User: The target is a bacterial phytase-like domain-containing protein.

Target sequence: MATPSQTPDKSNRAVIAFADGRRMRGYIFDFSAIKDSFRLSPEEDPLQKKGAEVKMKDLKAVFFVRDFNGNRGYQESQAVEGQRHGRRLEVTFRDGEKLVGTSEAYNPQKLGFFLFPADGKSNNSRIFIVNKSVQKVKFL

Starting minibinder: MSPEDREYARRILEAALEYSNSELRAIIEILRRGIAATPPGSSDSIFARYLYRRLRRMLRRRLQ

Modelled complex:
Amino acid sequence: MATPSQTPDKSNRAVIAFADGRRMRGYIFDFSAIKDSFRLSPEEDPLQKKGAEVKMKDLKAVFFVRDFNGNRGYQESQAVEGQRHGRRLEVTFRDGEKLVGTSEAYNPQKLGFFLFPADGKSNNSRIFIVNKSVQKVKFL
Amino acid sequence: MSPEDREYARRILEAALEYSNSELRAIIEILRRGIAATPPGSSDSIFARYLYRRLRRMLRRRLQ
Repeated sequence: MATPSQTPDKSNRAVIAFADGRRMRGYIFDFSAIKDSFRLSPEEDPLQKKGAEVKMKDLKAVFFVRDFNGNRGYQESQAVEGQRHGRRLEVTFRDGEKLVGTSEAYNPQKLGFFLFPADGKSNNSRIFIVNKSVQKVKFL
Repeated sequence: MSPEDREYARRILEAALEYSNSELRAIIEILRRGIAATPPGSSDSIFARYLYRRLRRMLRRRLQ
């Protein structure tokens, strides 16, 4: 009975970070790590049907979030809590931002890969990292 | 449903094959709320009901 204390309530809410520094947020129903685009639907659309196509090549990352307003005041632990599968990585983006987490599918030859935050209480349930925006990956 | 809506629904169903049960439940809930906010019989309502039914079926099959 060693279930981590993480909540299974995940969503397709996302904050899109563009390589040029812009950010957008909304819902993504058709995200795929192997496709070159997806539709981003605005929060106020009750069916999450309307929206614009977003191209992966324009992105730094896609942050899938539990809450659009984040965890105000919460400091995320970088220690891996509970059992997480995959390699522990530190990703440095070309803009200097760093993220730490685990990934089972890191491959620099692909469009991107998922990173799972080390802290189970993180507002980010998972983060899709676009390899073109990555400066360095350090295995920990 | 329009051809455009049918294509988008197909993309969603394809992506959903890789979603966790939790993520699938979240999408289903969004659709349930959206259906309630949409005029019955509209093309948007038809789209949402189709997707809702297909995603619920997908979730049920996983729980077997």

Model: Nothing here is measured; all structures and outcomes are predicted.

User: Does the binder mutant p.Tyr8Thr/p.Glu23Asp still hold onto the target as well as the starting design?

Model: No, it is predicted to hold on far less well. Originally, Tyr8 in the binder's first helix lies against target Asp30, Arg39 and Lys49, while loop residue Glu23 forms a salt bridge with target Arg126. The mutant has no reliable pose, perhaps because the shorter side chains cannot reach these partners.

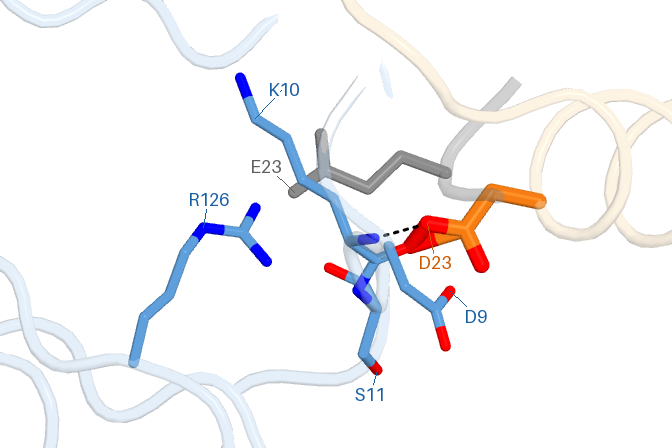
p.Glu23Asp near target Lys10 and Arg126, with the old side chain gray, the new one orange and target residues blue. Each close-up shows one of several predicted models, with close polar atoms joined by dashes; some don't hold up in repeat predictions, and the text doesn't count them.

User: Is p.Ile12Asn/p.Ala15Gly worth pursuing for binding?

Model: No, predicted binding is far worse, with no dependable pose. In helix 1, Ile12 rests on target Phe29 and Ala15 on target Asp30. Polar asparagine may suit the aromatic ring poorly, and glycine may loosen the helix.

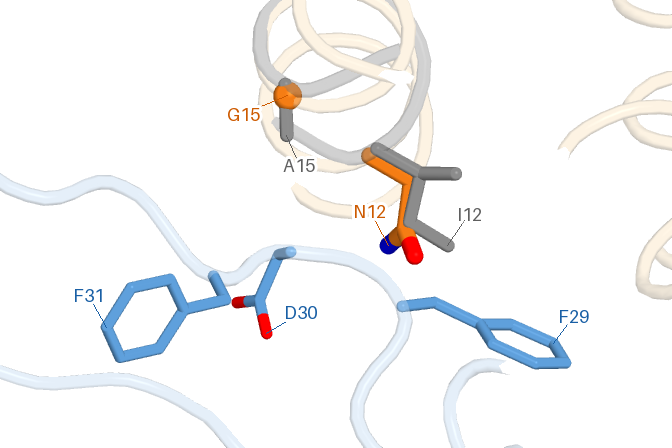
p.Ile12Asn/p.Ala15Gly laid onto the earlier pose, beside target Phe29 and Asp30.

User: Is p.Arg11His/p.Ala37Leu harmful or helpful to the complex?

Model: Neither; it is predicted to be roughly neutral, so the starting design stays. Histidine in helix 1 gives up Arg11's salt bridges to target Asp30 and Glu53, but also removes a positive charge near target Arg39. Leu37 in helix 2 settles against target Pro46. Gains and losses may cancel.

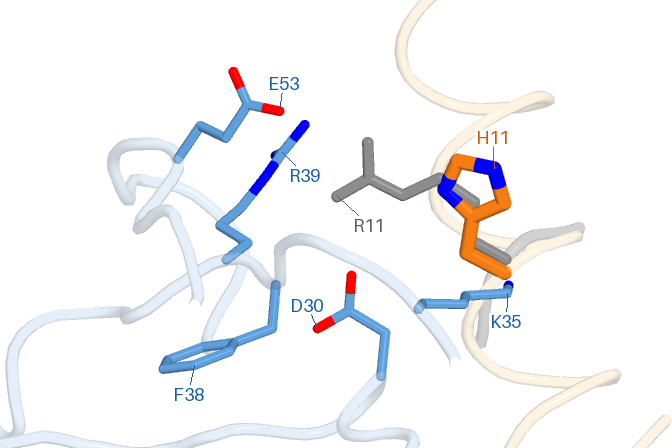
p.Arg11His among target Asp30, Lys35, Arg39 and Glu53.

User: After p.Ser20Trp/p.Glu23Asp/p.Ile27Trp/p.Ile35Val, does the binder bind more or less avidly?

Model: Far less avidly, the prediction says, and in a different pose. Binder position 27, in helix 2, leaves target Phe29 for Leu47, and position 23 leaves target Lys10 and Arg126 for Gln6. Neither Trp20 nor Val35 makes lasting contact. Tryptophan may be too bulky for the original seat of Ile27.

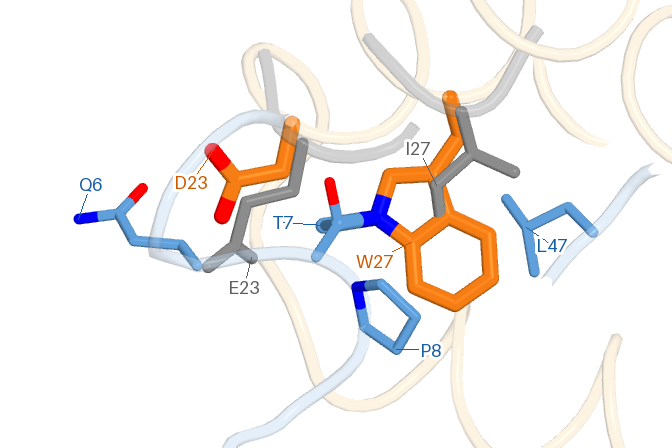
p.Glu23Asp/p.Ile27Trp near target Gln6 and Leu47, with the old binder laid onto the new pose.

User: Does p.Arg11Asp/p.Glu23Asp/p.Ile27Tyr/p.Ile30Leu weaken or strengthen the association?

Model: It strengthens the predicted association greatly and becomes the best design so far. Asp11 forms a salt bridge with target Lys35, despite lying near negatively charged target Asp30. Asp23 trades the bridge to target Arg126 for hydrogen bonds to the backbone of target Lys10 and Ser11. In helix 2, Tyr27 and Leu30 both stay on target Phe29, with Leu30 exchanging target Tyr27 and Gln48 for the nonpolar Pro46 and Leu47. Charge pairing and hydrophobic fit may both contribute, but no mutation can be credited alone.

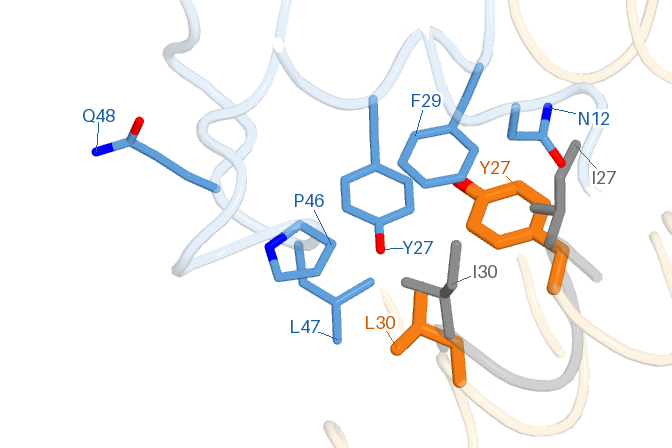
p.Ile27Tyr/p.Ile30Leu with target Phe29, Pro46 and Leu47.

User: With p.Glu18Asp/p.Arg33Lys added, does that design still hold on as well?

Model: No, it is expected to hold on less well. Neither position 18 in helix 1 nor 33 in helix 2 steadily touches the target, before or after. Binder Leu30 loses target Leu47, but the contacts offer no direct explanation.

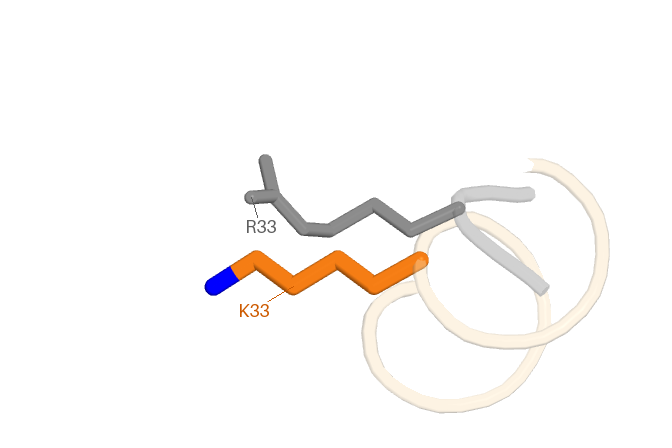
p.Arg33Lys, with no target residue near enough to draw.

User: Is p.Leu17Pro/p.Tyr19Asp worth pursuing?

Model: No, computed binding is far worse. Loop residue Tyr19 hydrogen-bonds to target Asn12 and the backbone of target Phe29, whereas Asp19 only grazes that asparagine. Position 17 makes no steady contact, but proline could distort helix 1, so either mutation may be responsible.

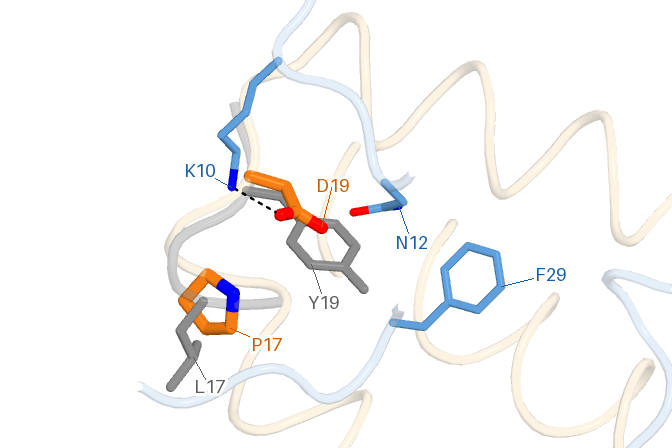
p.Leu17Pro/p.Tyr19Asp with target Lys10, Asn12 and Phe29.

User: Is p.Asp11Ala/p.Asp44Ser harmful or helpful?

Model: Very harmful, by prediction. Asp11 in helix 1 loses its salt bridge to target Lys35, and Asp44 in helix 3 loses its bridge to target Lys49. The small, neutral replacements hardly reach either lysine, suggesting that pairing these charges matters.

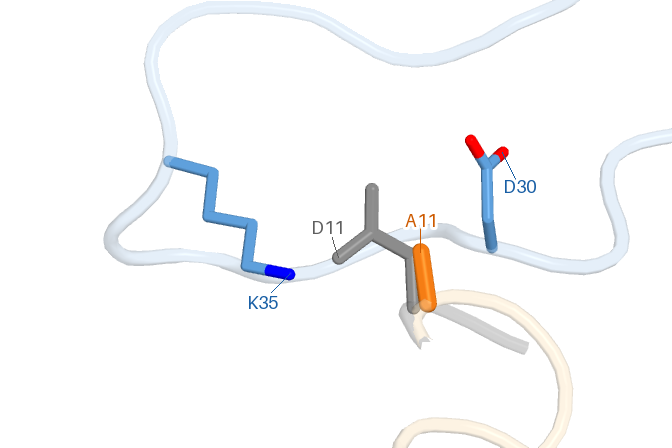
p.Asp11Ala beside target Asp30 and Lys35.

User: After p.Asp23Glu/p.Gly34Ile, is binding more or less avid?

Model: Far less avid, as modelled. The longer Glu23 touches target Lys10 but loses the hydrogen bonds to the target backbone. Ile34 in helix 2 meets target Pro46 and Leu47 while binder Leu30 loses both, so the added bulk may merely displace a neighbour.

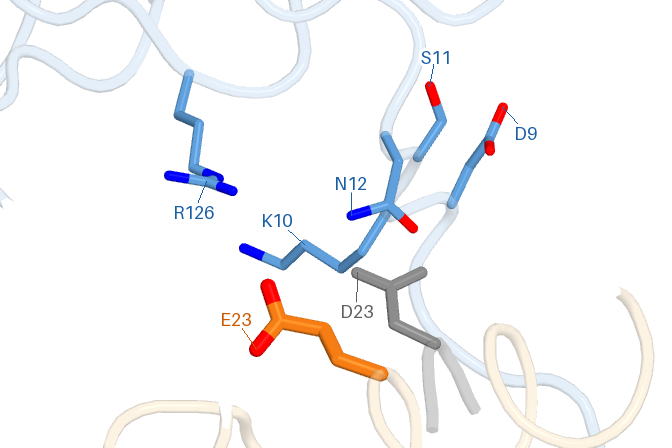
p.Asp23Glu near target Lys10, Ser11 and Arg126.

User: Does p.Ile12Tyr/p.Ala15Met/p.Ser20Asn/p.Tyr27Met weaken or strengthen the association?

Model: It weakens it sharply in the prediction, leaving no trustworthy pose. Binder Ile12, Ala15 and Tyr27 normally cover the target's Phe29 and Asp30 patch, while loop residue Ser20 is peripheral. Larger side chains at 12 and 15 may prop helix 1 away.

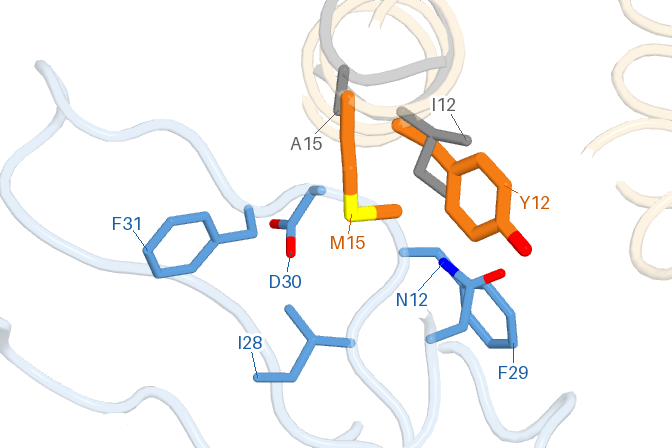
p.Ile12Tyr/p.Ala15Met laid onto the earlier pose, near target Phe29 and Asp30.

User: Does p.Tyr8His/p.Ile12Val/p.Asp23Gly/p.Gly34Gln hold on as well as the best design so far?

Model: No, its predicted hold is weaker, and the pose shifts. His8 keeps target Asp30 and Arg39 and hydrogen-bonds to target Gln48, but loses target Lys49. Val12 only brushes target Phe29 and Asp30, and Gly23 lacks aspartate's hydrogen bonds. New contacts, including Gln34 against target Leu47, apparently do not compensate.

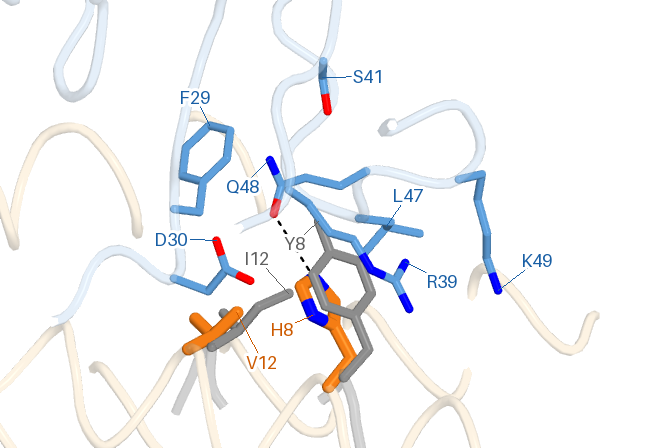
p.Tyr8His/p.Ile12Val with target Phe29, Asp30, Arg39 and Gln48.

User: Is p.Ile12Leu/p.Tyr19Gln/p.Ser22Met/p.Phe47Tyr worth pursuing?

Model: No, it is predicted to bind far worse. The mutations alter Ile12 over target Phe29, the hydrogen-bonding Tyr19, loop residue Ser22 near target Asp9, and Phe47, which leans on target Lys49 from helix 3. Without a credible new pose, the cause is unclear.

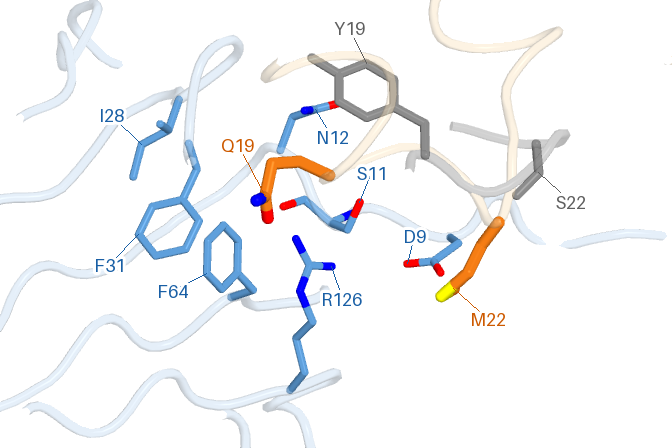
p.Tyr19Gln/p.Ser22Met laid onto the earlier pose, near target Asp9, Asn12 and Arg126.

User: Is p.Glu14Asp/p.Tyr19Asn/p.Ser22Gly/p.Phe47Asn harmful or helpful?

Model: Very harmful to the modelled complex, whose arrangement becomes uncertain. Shortening Glu14 in helix 1 may break its salt bridge to target Lys35. Asparagine probably matches neither Tyr19's reach to the target backbone nor Phe47's broad surface against target Lys49.

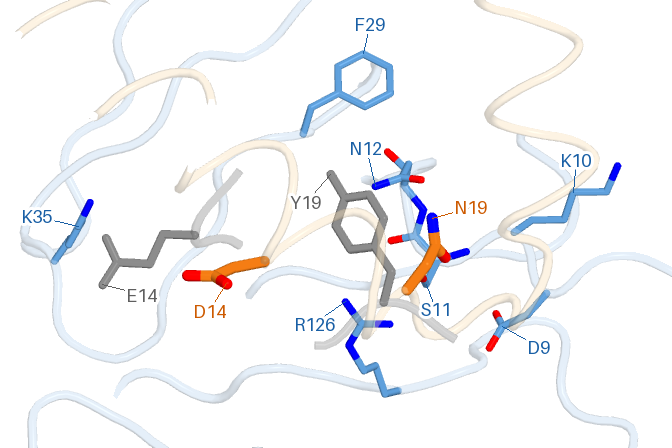
p.Glu14Asp/p.Tyr19Asn laid onto the earlier pose, with target Asn12, Phe29 and Lys35.

User: After p.Tyr8Asp/p.Tyr27Ile, does the binder bind more or less avidly?

Model: Far less avidly, by prediction, and no convincing pose emerges. The binder loses the ring lying across target Asp30, Arg39 and Lys49, and the ring against target Phe29. Target Asp30 may also repel the new Asp8.

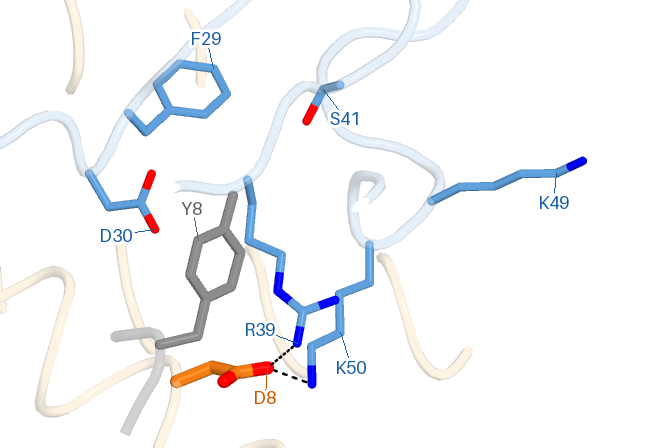
p.Tyr8Asp with target Asp30, Arg39 and Lys49.

User: Does p.Ile12Leu/p.Ala15His/p.Tyr19Val/p.Asp23Glu weaken or strengthen the association?

Model: It is computed to weaken it greatly, and the binder cannot be placed reliably. His15 may crowd target Asp30, and Leu12 may fit target Phe29 differently. In the loop, valine cannot supply tyrosine's side-chain hydrogen bonds, and Glu23 may overshoot the target backbone.

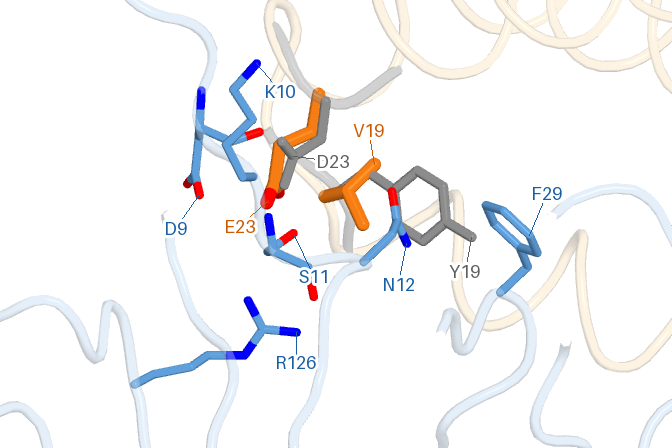
p.Tyr19Val/p.Asp23Glu laid onto the earlier pose, near target Lys10, Ser11 and Asn12.

User: Does p.Glu4Asp/p.Ser43Glu still hold on as well?

Model: Yes, and the predicted hold is even better, making this the best design so far. Early in helix 1, Glu4 scarcely meets target Arg39, whereas Asp4 forms a salt bridge with it. In helix 3, Glu43 gives up serine's hydrogen bond to target Lys49. The new bridge is a plausible cause, though extra negative charge near that lysine could also help.

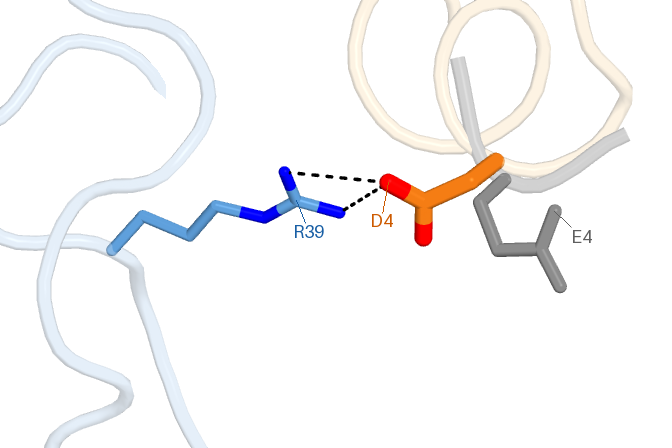
p.Glu4Asp beside target Arg39.

User: On that background, is p.Tyr19Asp/p.Ala48Phe worth pursuing?

Model: Yes, it is predicted to bind better and becomes the best design so far. Asp19 swaps a hydrogen bond to the backbone of target Phe29 for a salt bridge with target Arg126. Phe48 in helix 3 reaches target Leu47, where alanine makes no steady contact. The pose shifts: binder Glu18 gains target Ser32, binder Asn21 gains target Ser11 and Phe116, and binder Leu30 leaves target Phe29. The earlier poor result with Asp19 may therefore reflect its proline partner or the different background.

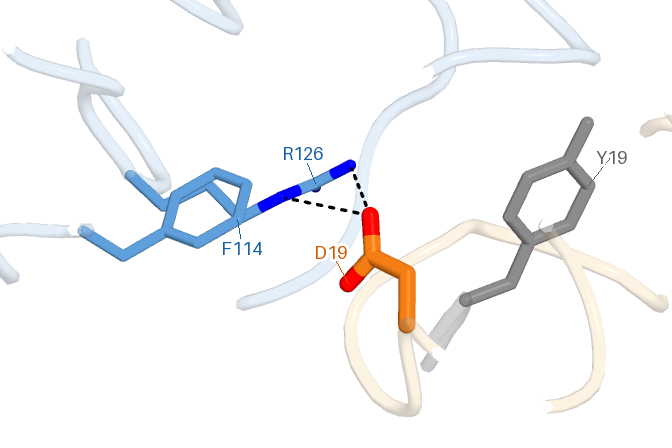
p.Tyr19Asp near target Phe114 and Arg126, with the old binder laid onto the new pose.

User: Is p.Ser20Thr/p.Ser22Gly harmful or helpful?

Model: Neither; predicted binding is about the same, so it is not kept. Thr20 engages target Phe31 and Arg126, while position 22 stays marginal. Binder Asp19 switches from target Arg126 to Lys10, and binder Asn21 loses target Ser11 and Phe116. The loop seems to trade contacts of similar worth.

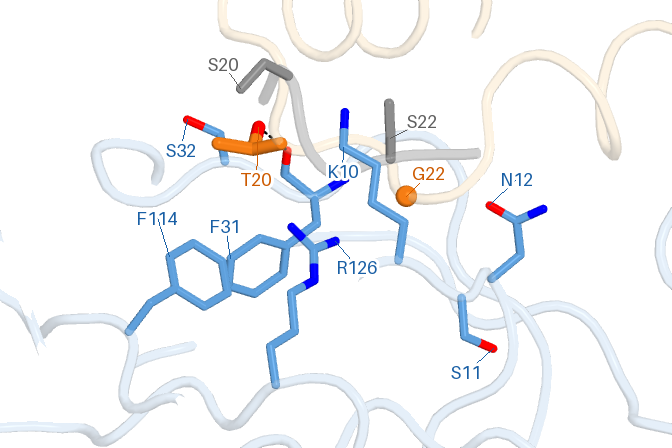
p.Ser20Thr/p.Ser22Gly near target Lys10, Phe31 and Arg126, with the old binder laid onto the new pose.

User: After p.Asp4Tyr/p.Ser22Tyr/p.Phe47Glu/p.Phe48Leu, is binding more or less avid?

Model: Far less avid in the prediction, with no well-defined pose. Tyrosine cannot replace Asp4's salt bridges to target Arg39 and Lys50, and helix 3 loses its rings against target Lys49 and Leu47. Tyr22 may also crowd the binder's loop.

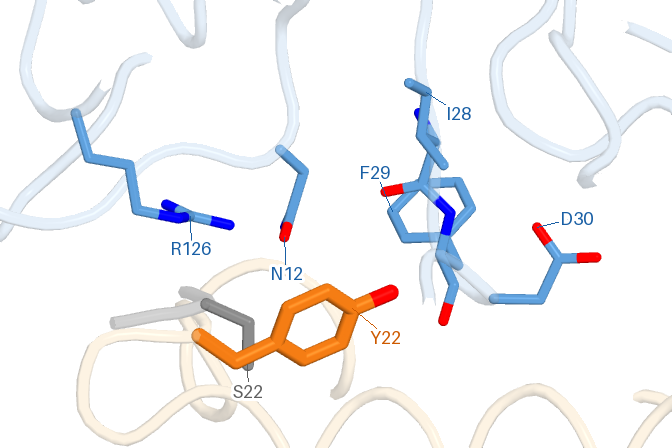
p.Ser22Tyr laid onto the earlier pose, near target Asn12, Phe29 and Arg126.

User: Which design is best overall?

Model: The one carrying p.Glu4Asp/p.Arg11Asp/p.Tyr19Asp/p.Glu23Asp/p.Ile27Tyr/p.Ile30Leu/p.Ser43Glu/p.Ala48Phe. It is predicted to bind far better than the start, with a confidently modelled interface.

Final sequence: MSPDDREYARDILEAALEDSNSDLRAYIELLRRGIAATPPGSEDSIFFRYLYRRLRRMLRRRLQ

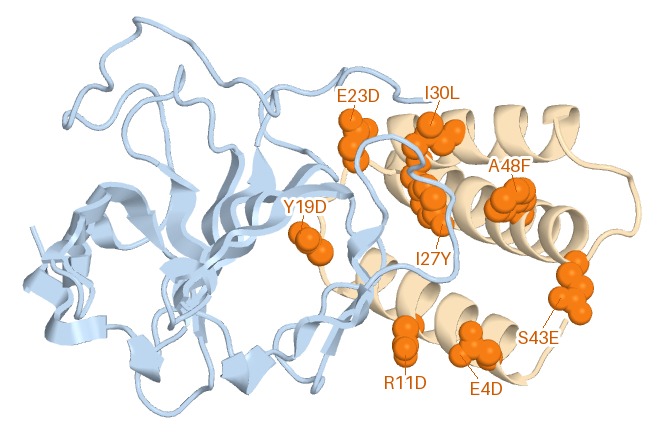
The final complex, with the target pale blue, the binder pale orange and side chains that differ from the start as orange spheres.

User: What does this target want from a binder?

Model: The predictions favor acidic side chains facing its positive charges: binder Asp4 at target Arg39 and Lys50, Asp11 and Glu14 at target Lys35, Asp5 and Asp44 at target Lys49, and Asp19 at target Arg126. They also favor a short aspartate at binder position 23, where it can hydrogen-bond to the target's N-terminal loop.

For close packing, they favor binder Tyr8 across target Asp30, Arg39 and Lys49; Ile12, a small Ala15 and Tyr27 over the target's Phe29 and Asp30 patch; and aromatic Phe47 and Phe48 against target Lys49 and Leu47.

They disfavor mutants that remove the acids at binder positions 11 and 44, shrink Tyr8, reshape positions 12 and 15, add bulk at 34 or put proline in helix 1. Since every mutant combines mutations, each single-position preference remains an inference.